# Substitutions in a nanobody designed against a Streptomyces carbonic anhydrase

The target is a carbonic anhydrase from Streptomyces, possibly a single domain of it. The site is a largely helical surface bordered by strand and loop residues. All structures and binding outcomes here are computed predictions, not experimental measurements.

Target sequence: MQYLIDQVRVFRARAAAHTLHLAGLTQHHRPRAMLISCSDARVVPALLTAARPGDLFELRTYGGVIPPYDANTPTGESRTIEYAVNELKVADIIVCGHSHCDVVTAAMHDSLTASGITESDDDPAPLTGDVTAAGHWHVLSQLDALSNYPCVVPRLADRSLHLHAWFHEIDTGATLAHHPRASTFLPL

Starting nanobody: DVQLVESGGGLVQAGGSLRVSCAASGRTSSIRITGWFRQAPGKEREFVAAIMKLLDPTYYADSVKGRFTISRDSAKNTVYLQMNSLKPEDTAVYYCAAVKRPPSSPNFKLSDFDYWGQGTQVTVSS

This is the structural model for those sequences.
């Protein structure tokens, strides 16, 4: 804990040294994009994108999960998304998944158990390959949920909002994006 | 209510090509994934290919990868399966299937799909 306290105490000096214009942030901010990602400590959106204060409007949740829209049951996630779309009027929303995600791994184990395919006790084999495909699928599934929000639907139709599927590989530092024409994730 | 109608089946020689089509009607805007399954005589119905409406990601069974291509025409509400380098073991009834919500994994099973067509016969002769 003390290290974090020490860094906070010197932040104003560090911000000045990096020419961060903090005074300009007191007005209504206009982020470059909304970025939705997992709360995993190894995923650091500002570091990944070199974002400065005001550049990203972030939503960070367990697994980067986006709840299905439900007008009768608003959540912190749904309100955050609606604010980004309606008030901030972002033109881009990024869902960024990552390798080694516990939410993805848990969902794979539940799916295999429900289908009667049992994990071998002899080899709890690494979920390589299948885990990568499941991670990519997870990102696409969250974007699908997002694409059906009432605030999002008309802006996709008039092309004033674009959705992006990213996948960050924690072990290599590479980031992939889904390319519709290639129908797969490829390096940015 | 969604209705799926397959067409384009037929007889083709081994090594040949064939394209089957799946036309969707009714409440088609709610469809998230369209896929193809096939059933050879005396065998279980098996997954062939699927396409997701959002960003057009595609998925293939290992037995058809590199030979089959799934694609979508949103203007016609139609999904195509282009089958190249056909083999006698590709002989089957091909079924179009659709679902309104993505399943929990891309291991597409029969139980993941809510809507089914009547099927189209594909026969590959030696």
């Amino acid at each position: 804990m003390q290290y974090l306290i020490d860094q906070v105490r010197v932040f104003r000096a560090r911000a000045a040294a990096h020419t961060l214009h903090l005074a300009g942030l007191t007005q209504h901010h206009r982020p470059r994009a909304m970025l939705i990602s997992c709360s995993d400590a190894r995923v650091v959106p500002a570091l990944l994108t070199a974002a400065r204060p005001g550049d990203l409007f972030e939503l960070r949740t367990y697994g980067g999960v986006i709840p299905p829209y439900d007008a009768n049951t608003p959540t912190g996630e749904s309100r955050t998304i609606e604010y980004a779309v309606n008030e901030l009027k972002v033109a881009d929303i990024i869902v960024c998944g990552h390798s080694h995600c516990d939410v993805v791994t848990a969902a794979m184990h539940d799916s295999l158990t429900a289908s009667g395919i049992t994990e071998s006790d002899d080899d709890p084999a690494p979920l390589t390959g299948d885990v990568t495909a499941a991670g990519h699928w997870h990102v696409l599934s969250q974007l699908d949920a997002l694409s059906n929000y009432p605030c999002v639907v008309p802006r996709l139709a008039d092309r004033s909002l674009h959705l992006h599927a990213w996948f960050h590989e924690i072990d290599t530092g590479a980031t992939l994006a889904h390319h519709p024409r290639a129908s797969t994730f490829l390096p940015l | 209510d969604v209705q799926l109608v397959e067409s384009g089946g037929g007889l083709v020689q081994a090594g040949g090509s064939l394209r089957v089509s799946c036309a969707a009607s009714g409440r088609t805007s709610s469809i998230r994934i369209t896929g193809w399954f096939r059933q050879a005589p005396g065998k279980e119905r098996e997954f062939v290919a699927a396409i997701m409406k959002l960003l057009d990601p595609t998925y293939y069974a290992d037995s058809v990868k590199g030979r089959f291509t799934i694609s979508r025409d949103s203007a016609k509400n139609t999904v195509y399966l282009q089958m190249n380098s056909l083999k006698p073991e590709d002989t089957a009834v091909y079924y179009c299937a659709a679902v309104k919500r993505p399943p929990s994994s891309p291991n597409f099973k029969l139980s993941d799909f809510d809507y089914w067509g009547q099927g189209t016969q594909v026969t590959v002769s030696s």

Numbering is sequential along each chain, not by an antibody scheme. Initially, all three complementarity-determining regions (CDRs) of the binder meet at target W137, a helix residue. Binder R32 forms a salt bridge with target D144 and a hydrogen bond to target N148, while CDR2 extends to target H178 and S183.

## L55F, D56E and S105H

The L55F, D56E, S105H variant is predicted to engage the target about as strongly as the starting design. In CDR2, F55 reaches target L140, L143 and L163 but gives up a backbone hydrogen bond to target H178. In CDR3, H105 meets target M108 and S111. Gains and losses may cancel, and the starting design remains the running best.

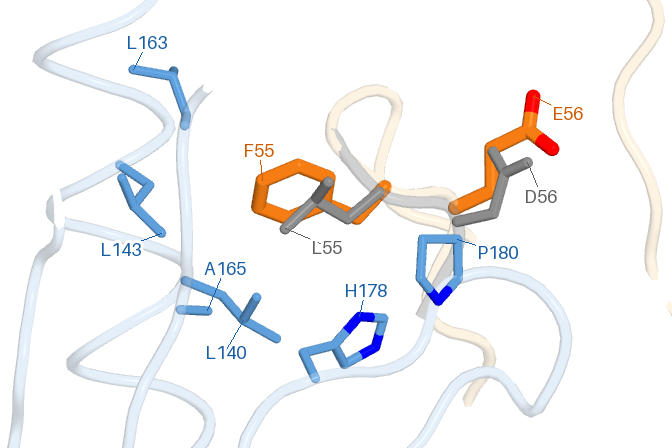
L55F and D56E near target L140, L143, L163 and H178, with old side chains gray, new ones orange and target residues blue. These views use one predicted model apiece and draw its polar contacts as dashes; a bond that most other predictions lack is treated as absent in the text.

## I33V, P103S and P106V

Together, I33V, P103S and P106V improve predicted binding. All three positions keep contact with target W137, and V106 adds target A134. The binder shifts, bringing its A50 and P57 against W137 while its Y59 leaves that ring. Removing two prolines may let CDR3 settle differently, though no substitution is isolated. All three are carried forward.

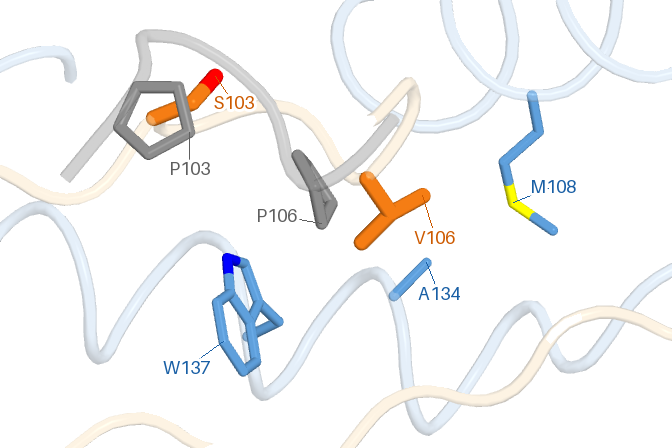
P106V and P103S near target M108, A134 and W137, with the old binder laid onto the new pose.

## P57A

The binder bearing P57A greatly underperforms the running best in the model. P57, in CDR2, rests against target W137 and L140, whereas the variant cannot be placed reliably. In this background, the rigid proline ring may help shape the loop.

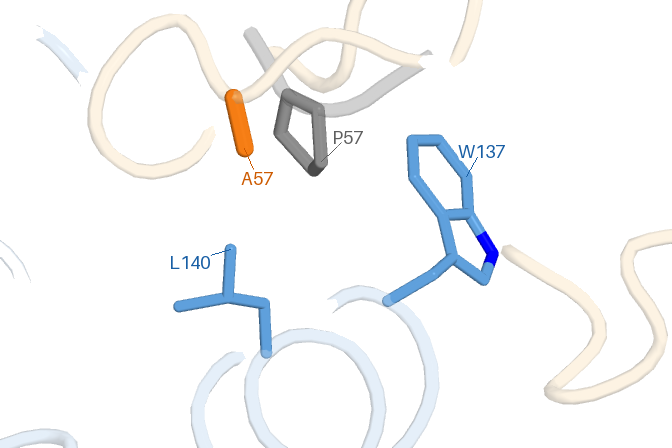
P57A beside target W137 and L140.

## L55G and S104L

L55G with S104L is a predicted improvement, and both are kept. G55 trades leucine's packing against target H178 and P180 for a backbone hydrogen bond to H178, perhaps aided by glycine's flexibility. In CDR3, L104 retains serine's backbone hydrogen bond to target H138. Their separate contributions are unknown.

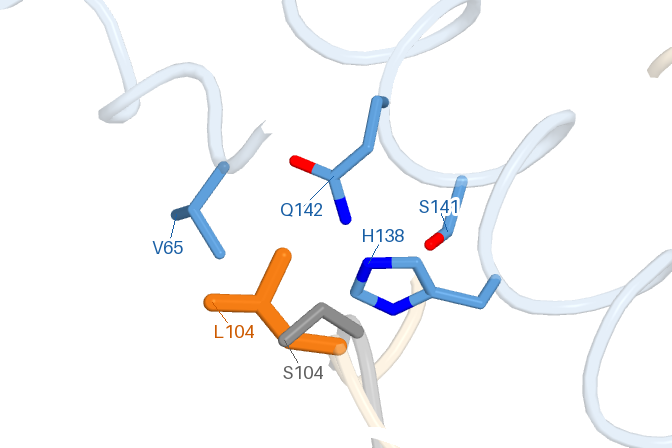
S104L near target V65, H138, S141 and Q142.

## P102A

The P102A variant is expected to bind about as strongly as the running best and is not adopted. Alanine preserves this CDR3 position's contact with target D144, although binder L104 loses its hydrogen bond to target H138. The proline ring appears dispensable here.

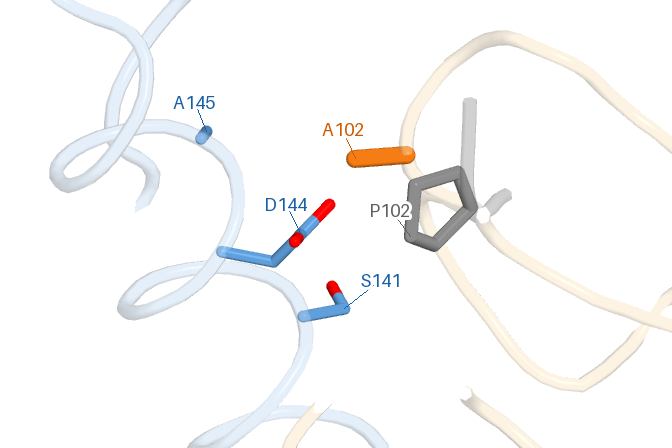
P102A beside target S141, D144 and A145.

## N107D and F108L

N107D with F108L severely impairs predicted binding, leaving no dependable model of the complex. Beforehand, CDR3 residues N107 and F108 touch target D110 and W137, respectively. A carboxylate could be repelled by D110, and leucine lacks an aromatic face for W137, so either could be responsible.

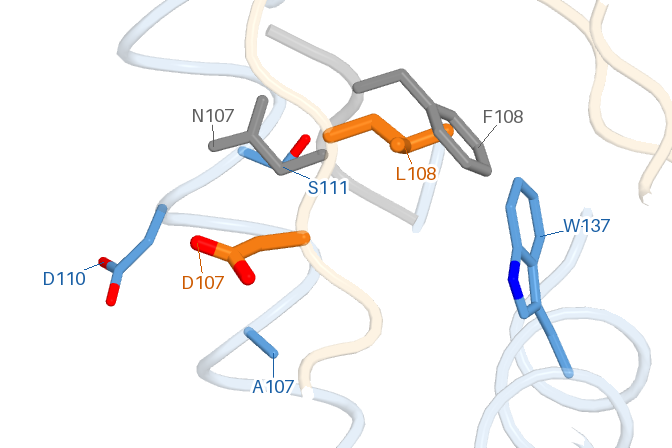
N107D and F108L near target A107, D110, S111 and W137.

## P57A in the G55, L104 background

This time, the binder bearing P57A performs like the running best in the prediction and is not kept. A57 still touches target W137 but leaves target L140, and binder G55 loses its hydrogen bond to target H178. The contrast with the earlier result suggests that the need for proline depends on the surrounding sequence, possibly the nearby glycine.

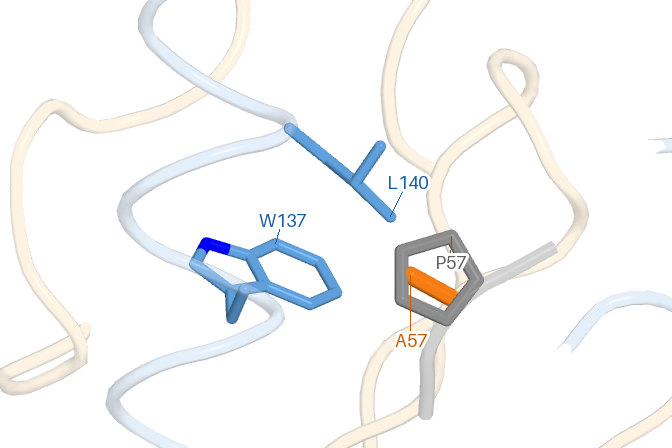
P57A with target W137 and L140.

## R32D and Y59D

R32D with Y59D is a large predicted setback, with the binding geometry unresolved. In CDR1, R32D reverses the charge that pairs with target D144. In CDR2, Y59D removes a ring lying against target A133 and A134. Both repulsion and lost packing are plausible causes.

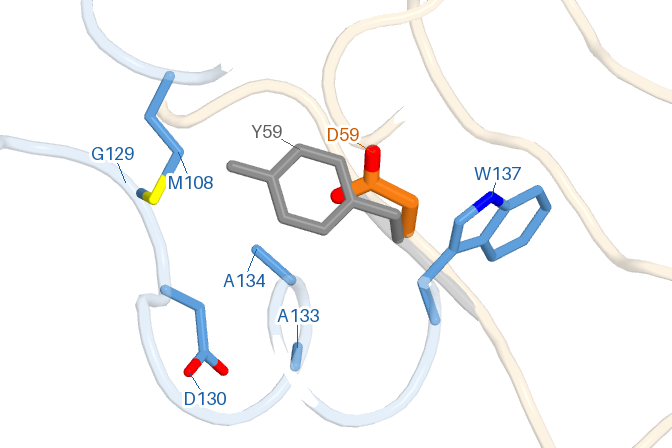
Y59D near target D130, A133 and A134, with the variant laid onto the earlier design's pose.

## Y59F and S103T

The Y59F, S103T variant is predicted to engage the target far less strongly than the running best, in no well-defined orientation. Y59, against target A133 and A134, loses only its hydroxyl. S103, which just grazes target W137 and S141, gains a methyl group. These contacts do not explain so large an effect.

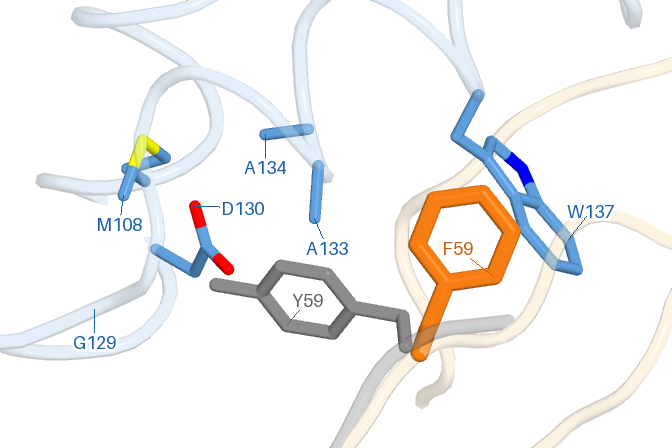
Y59F near target D130, A133 and A134, superimposed on the earlier design's pose.

## K109Y

K109Y sharply weakens computed binding. This CDR3 lysine has no persistent target partner, while tyrosine reaches target A114. The added contact leaves the decline unexplained.

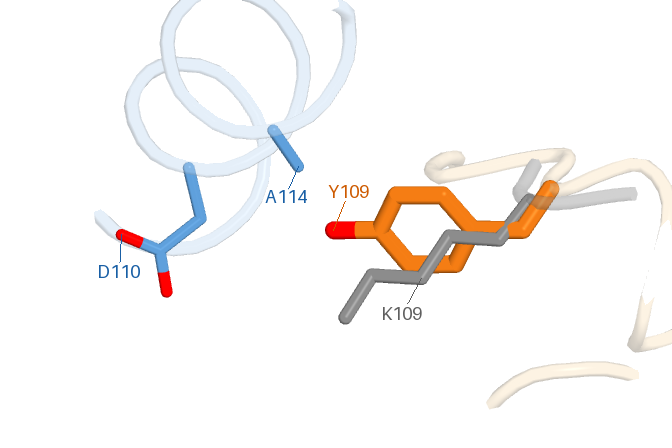
K109Y beside target D110 and A114.

## M52I, G55D and N107L

The binder bearing M52I, G55D and N107L falls far below the running best in the model, and its placement is uncertain. In CDR2, M52 spans target W137, L140 and S141, which branched isoleucine may do poorly. D55 may disturb the backbone hydrogen bond to target H178, and L107 replaces a polar neighbor of target D110.

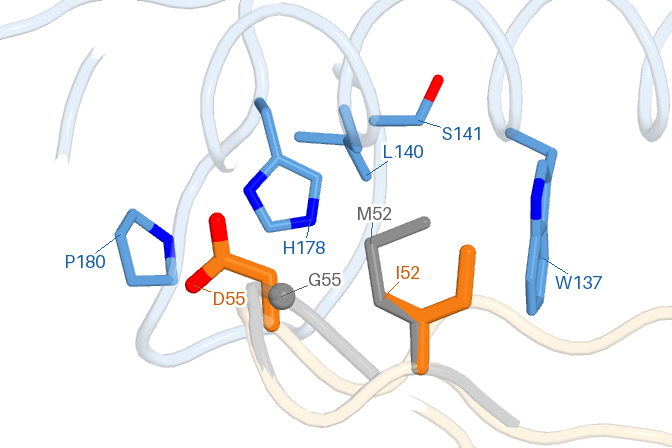
M52I and G55D near target W137, L140, S141 and H178, overlaid on the earlier design's pose.

## N107L

N107L alone is a predicted improvement and is carried forward. The side chain moves from target D110 to target W137, whose broad ring suits a nonpolar partner. Binder S103 regains a backbone hydrogen bond to W137 and binder Y59 reaches target D130, although hydrogen bonds to target T128 and H138 disappear. The preceding decline therefore probably involves M52I, G55D or both.

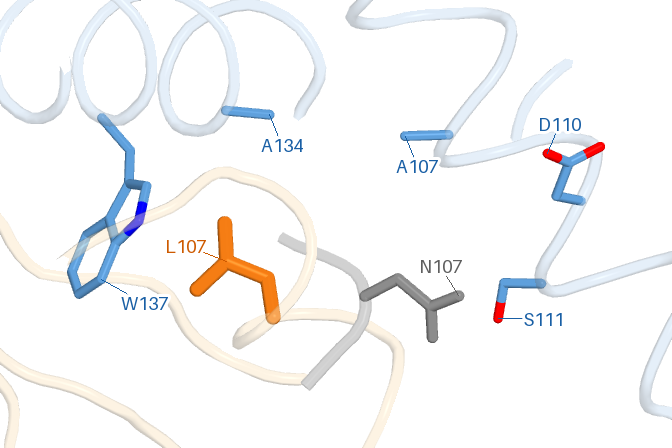
N107L among target A107, D110, S111, A134 and W137.

## D56R, L107F and F108L

The D56R, L107F, F108L variant is expected to bind far less strongly than the running best and yields no trustworthy complex. Binder L107 lies against target W137, and binder F108 against target A107, M108 and S111. Exchanging their shapes may spoil both fits, but the CDR2 charge reversal near target S183 could also contribute.

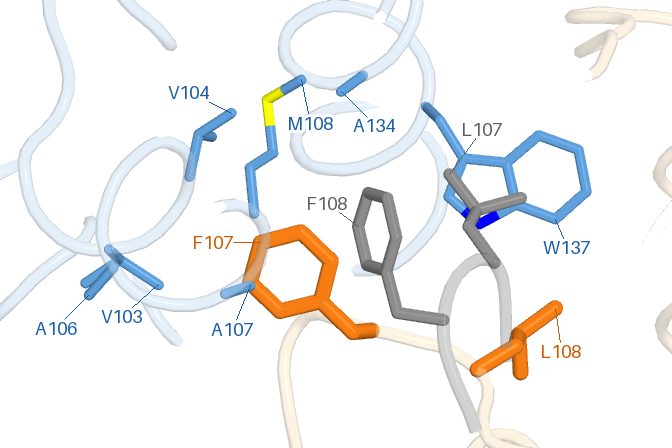
L107F and F108L near target A107, M108 and W137, superimposed on the earlier design's pose.

## I51M, T58D and P102H

I51M, T58D and P102H together greatly impair modelled binding, and the binder's position is undetermined. I51 and T58, in CDR2, only brush target W137, while P102 sits against target S141 and D144. Histidine may crowd a space that accepts alanine, although the CDR2 substitutions cannot be excluded.

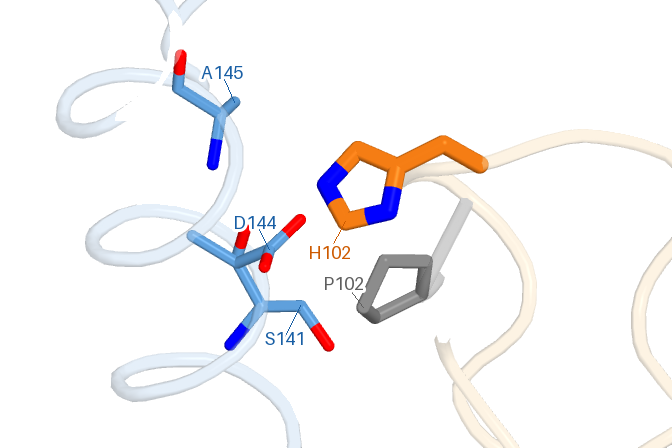
P102H near target S141, D144 and A145, overlaid on the earlier design's pose.

## R32S, P102A and F108Y

The binder bearing R32S, P102A and F108Y is predicted to underperform the running best. S32 hydrogen-bonds to target D144 but loses the salt bridge and the bond to target N148. Y108 keeps target M108 and S111 but leaves target A107. Since P102A is neutral in an earlier background and retains its contacts here, the other two are likelier causes.

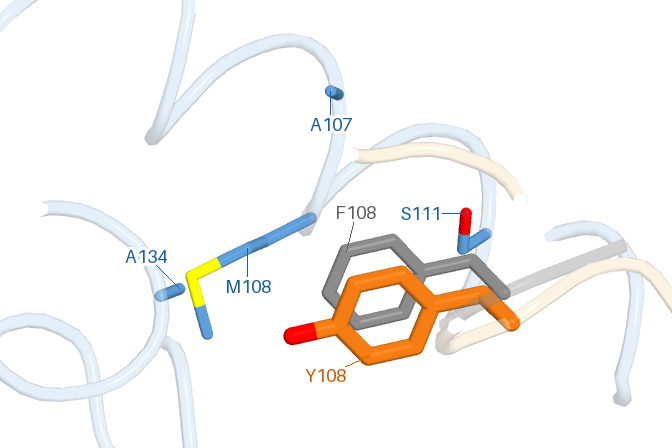
F108Y beside target A107, M108, S111 and A134.

## D56H

D56H is a major computed setback, with no reliable arrangement on the target. Binder D56 makes only marginal contact with target S183, so direct contacts offer little explanation. Its charge or an influence on CDR2 shape may matter.

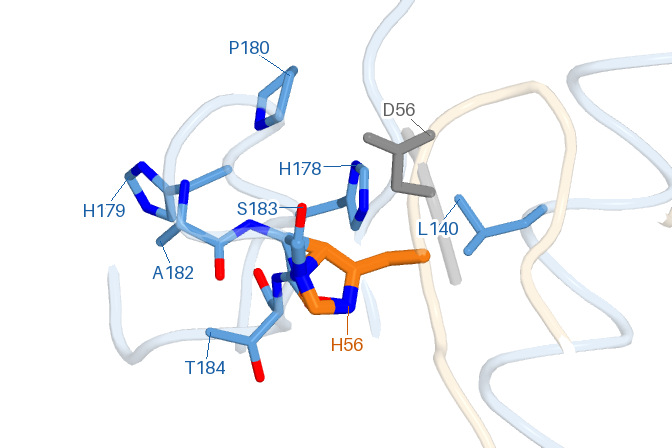
D56H near target H178, P180 and S183, laid onto the earlier design's pose.

## Y59M

The Y59M variant is predicted to engage the target far less strongly than the running best. Tyrosine hydrogen-bonds to the backbone of target D130 and covers target D130, A133 and A134. Methionine keeps A134 and adds target W137, but the binder shifts and its A50 and S103 lose their W137 contacts. A flexible thioether seems a poor replacement for the phenol ring.

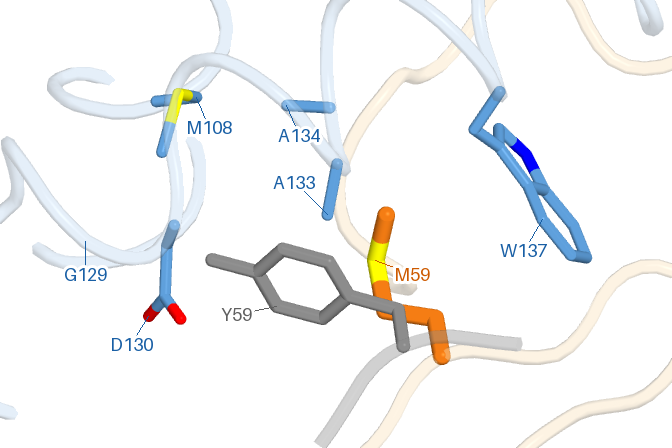
Y59M near target D130, A133, A134 and W137.

## I51Q, L104I and F108A

I51Q, L104I and F108A together greatly reduce predicted binding. Position 51 stays peripheral, but the binder moves. L104's contacts with target V103, V104, A107 and A134 give way to glancing ones with target V65 and Q142, and A108 keeps none of phenylalanine's contacts. Loss of this CDR3 hydrophobic patch is a plausible cause.

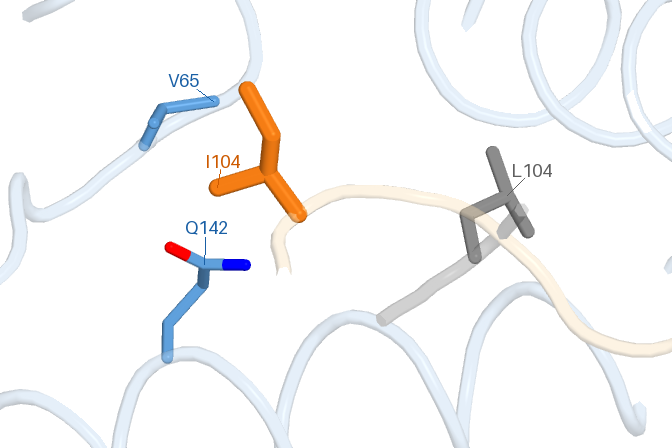
L104I near target V65 and Q142, with the old binder laid onto the new pose.

## The final design

The overall best carries I33V, L55G, P103S, S104L, P106V and N107L. It is predicted to bind far better than the starting design, with a confidently modelled interface.

Final sequence: DVQLVESGGGLVQAGGSLRVSCAASGRTSSIRVTGWFRQAPGKEREFVAAIMKLGDPTYYADSVKGRFTISRDSAKNTVYLQMNSLKPEDTAVYYCAAVKRPSLSVLFKLSDFDYWGQGTQVTVSS

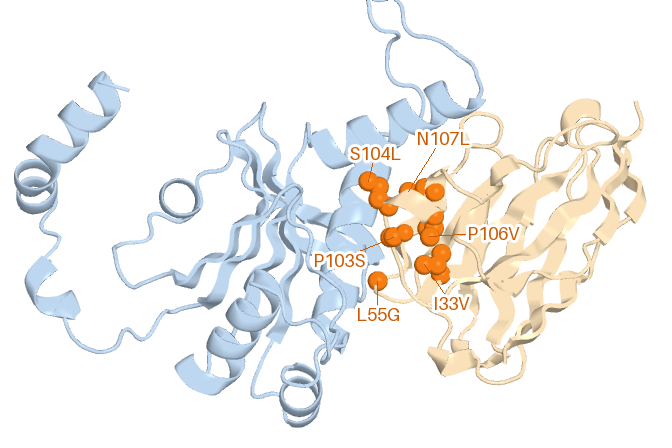
The final complex, with the target pale blue, the binder pale orange and side chains that differ from the start as orange spheres.

## What this target wants from a binder

The predictions favor a nonpolar enclosure around target W137, formed by binder V33, A50, M52, P57, V106 and L107, with a backbone hydrogen bond from binder S103. Only leucine at 107 has an individually isolated benefit. Alongside, binder L104 and F108 provide bulky hydrophobic cover for helical residues between target V103 and S111.

At the acidic edges, the favored design pairs binder R32 with target D144 and framework K65 with target D130, and keeps tyrosine at binder position 59 for both packing and hydrogen bonding. Position 102 accepts compact proline or alanine.

The predictions argue against the binder substitutions D56H, Y59M and K109Y, so sparse contact does not make a position safe to change. Every variant replacing binder R32 or F108 also fares worse, although always alongside other substitutions. Binder P57 is best retained, since tolerance of alanine there depends on the background.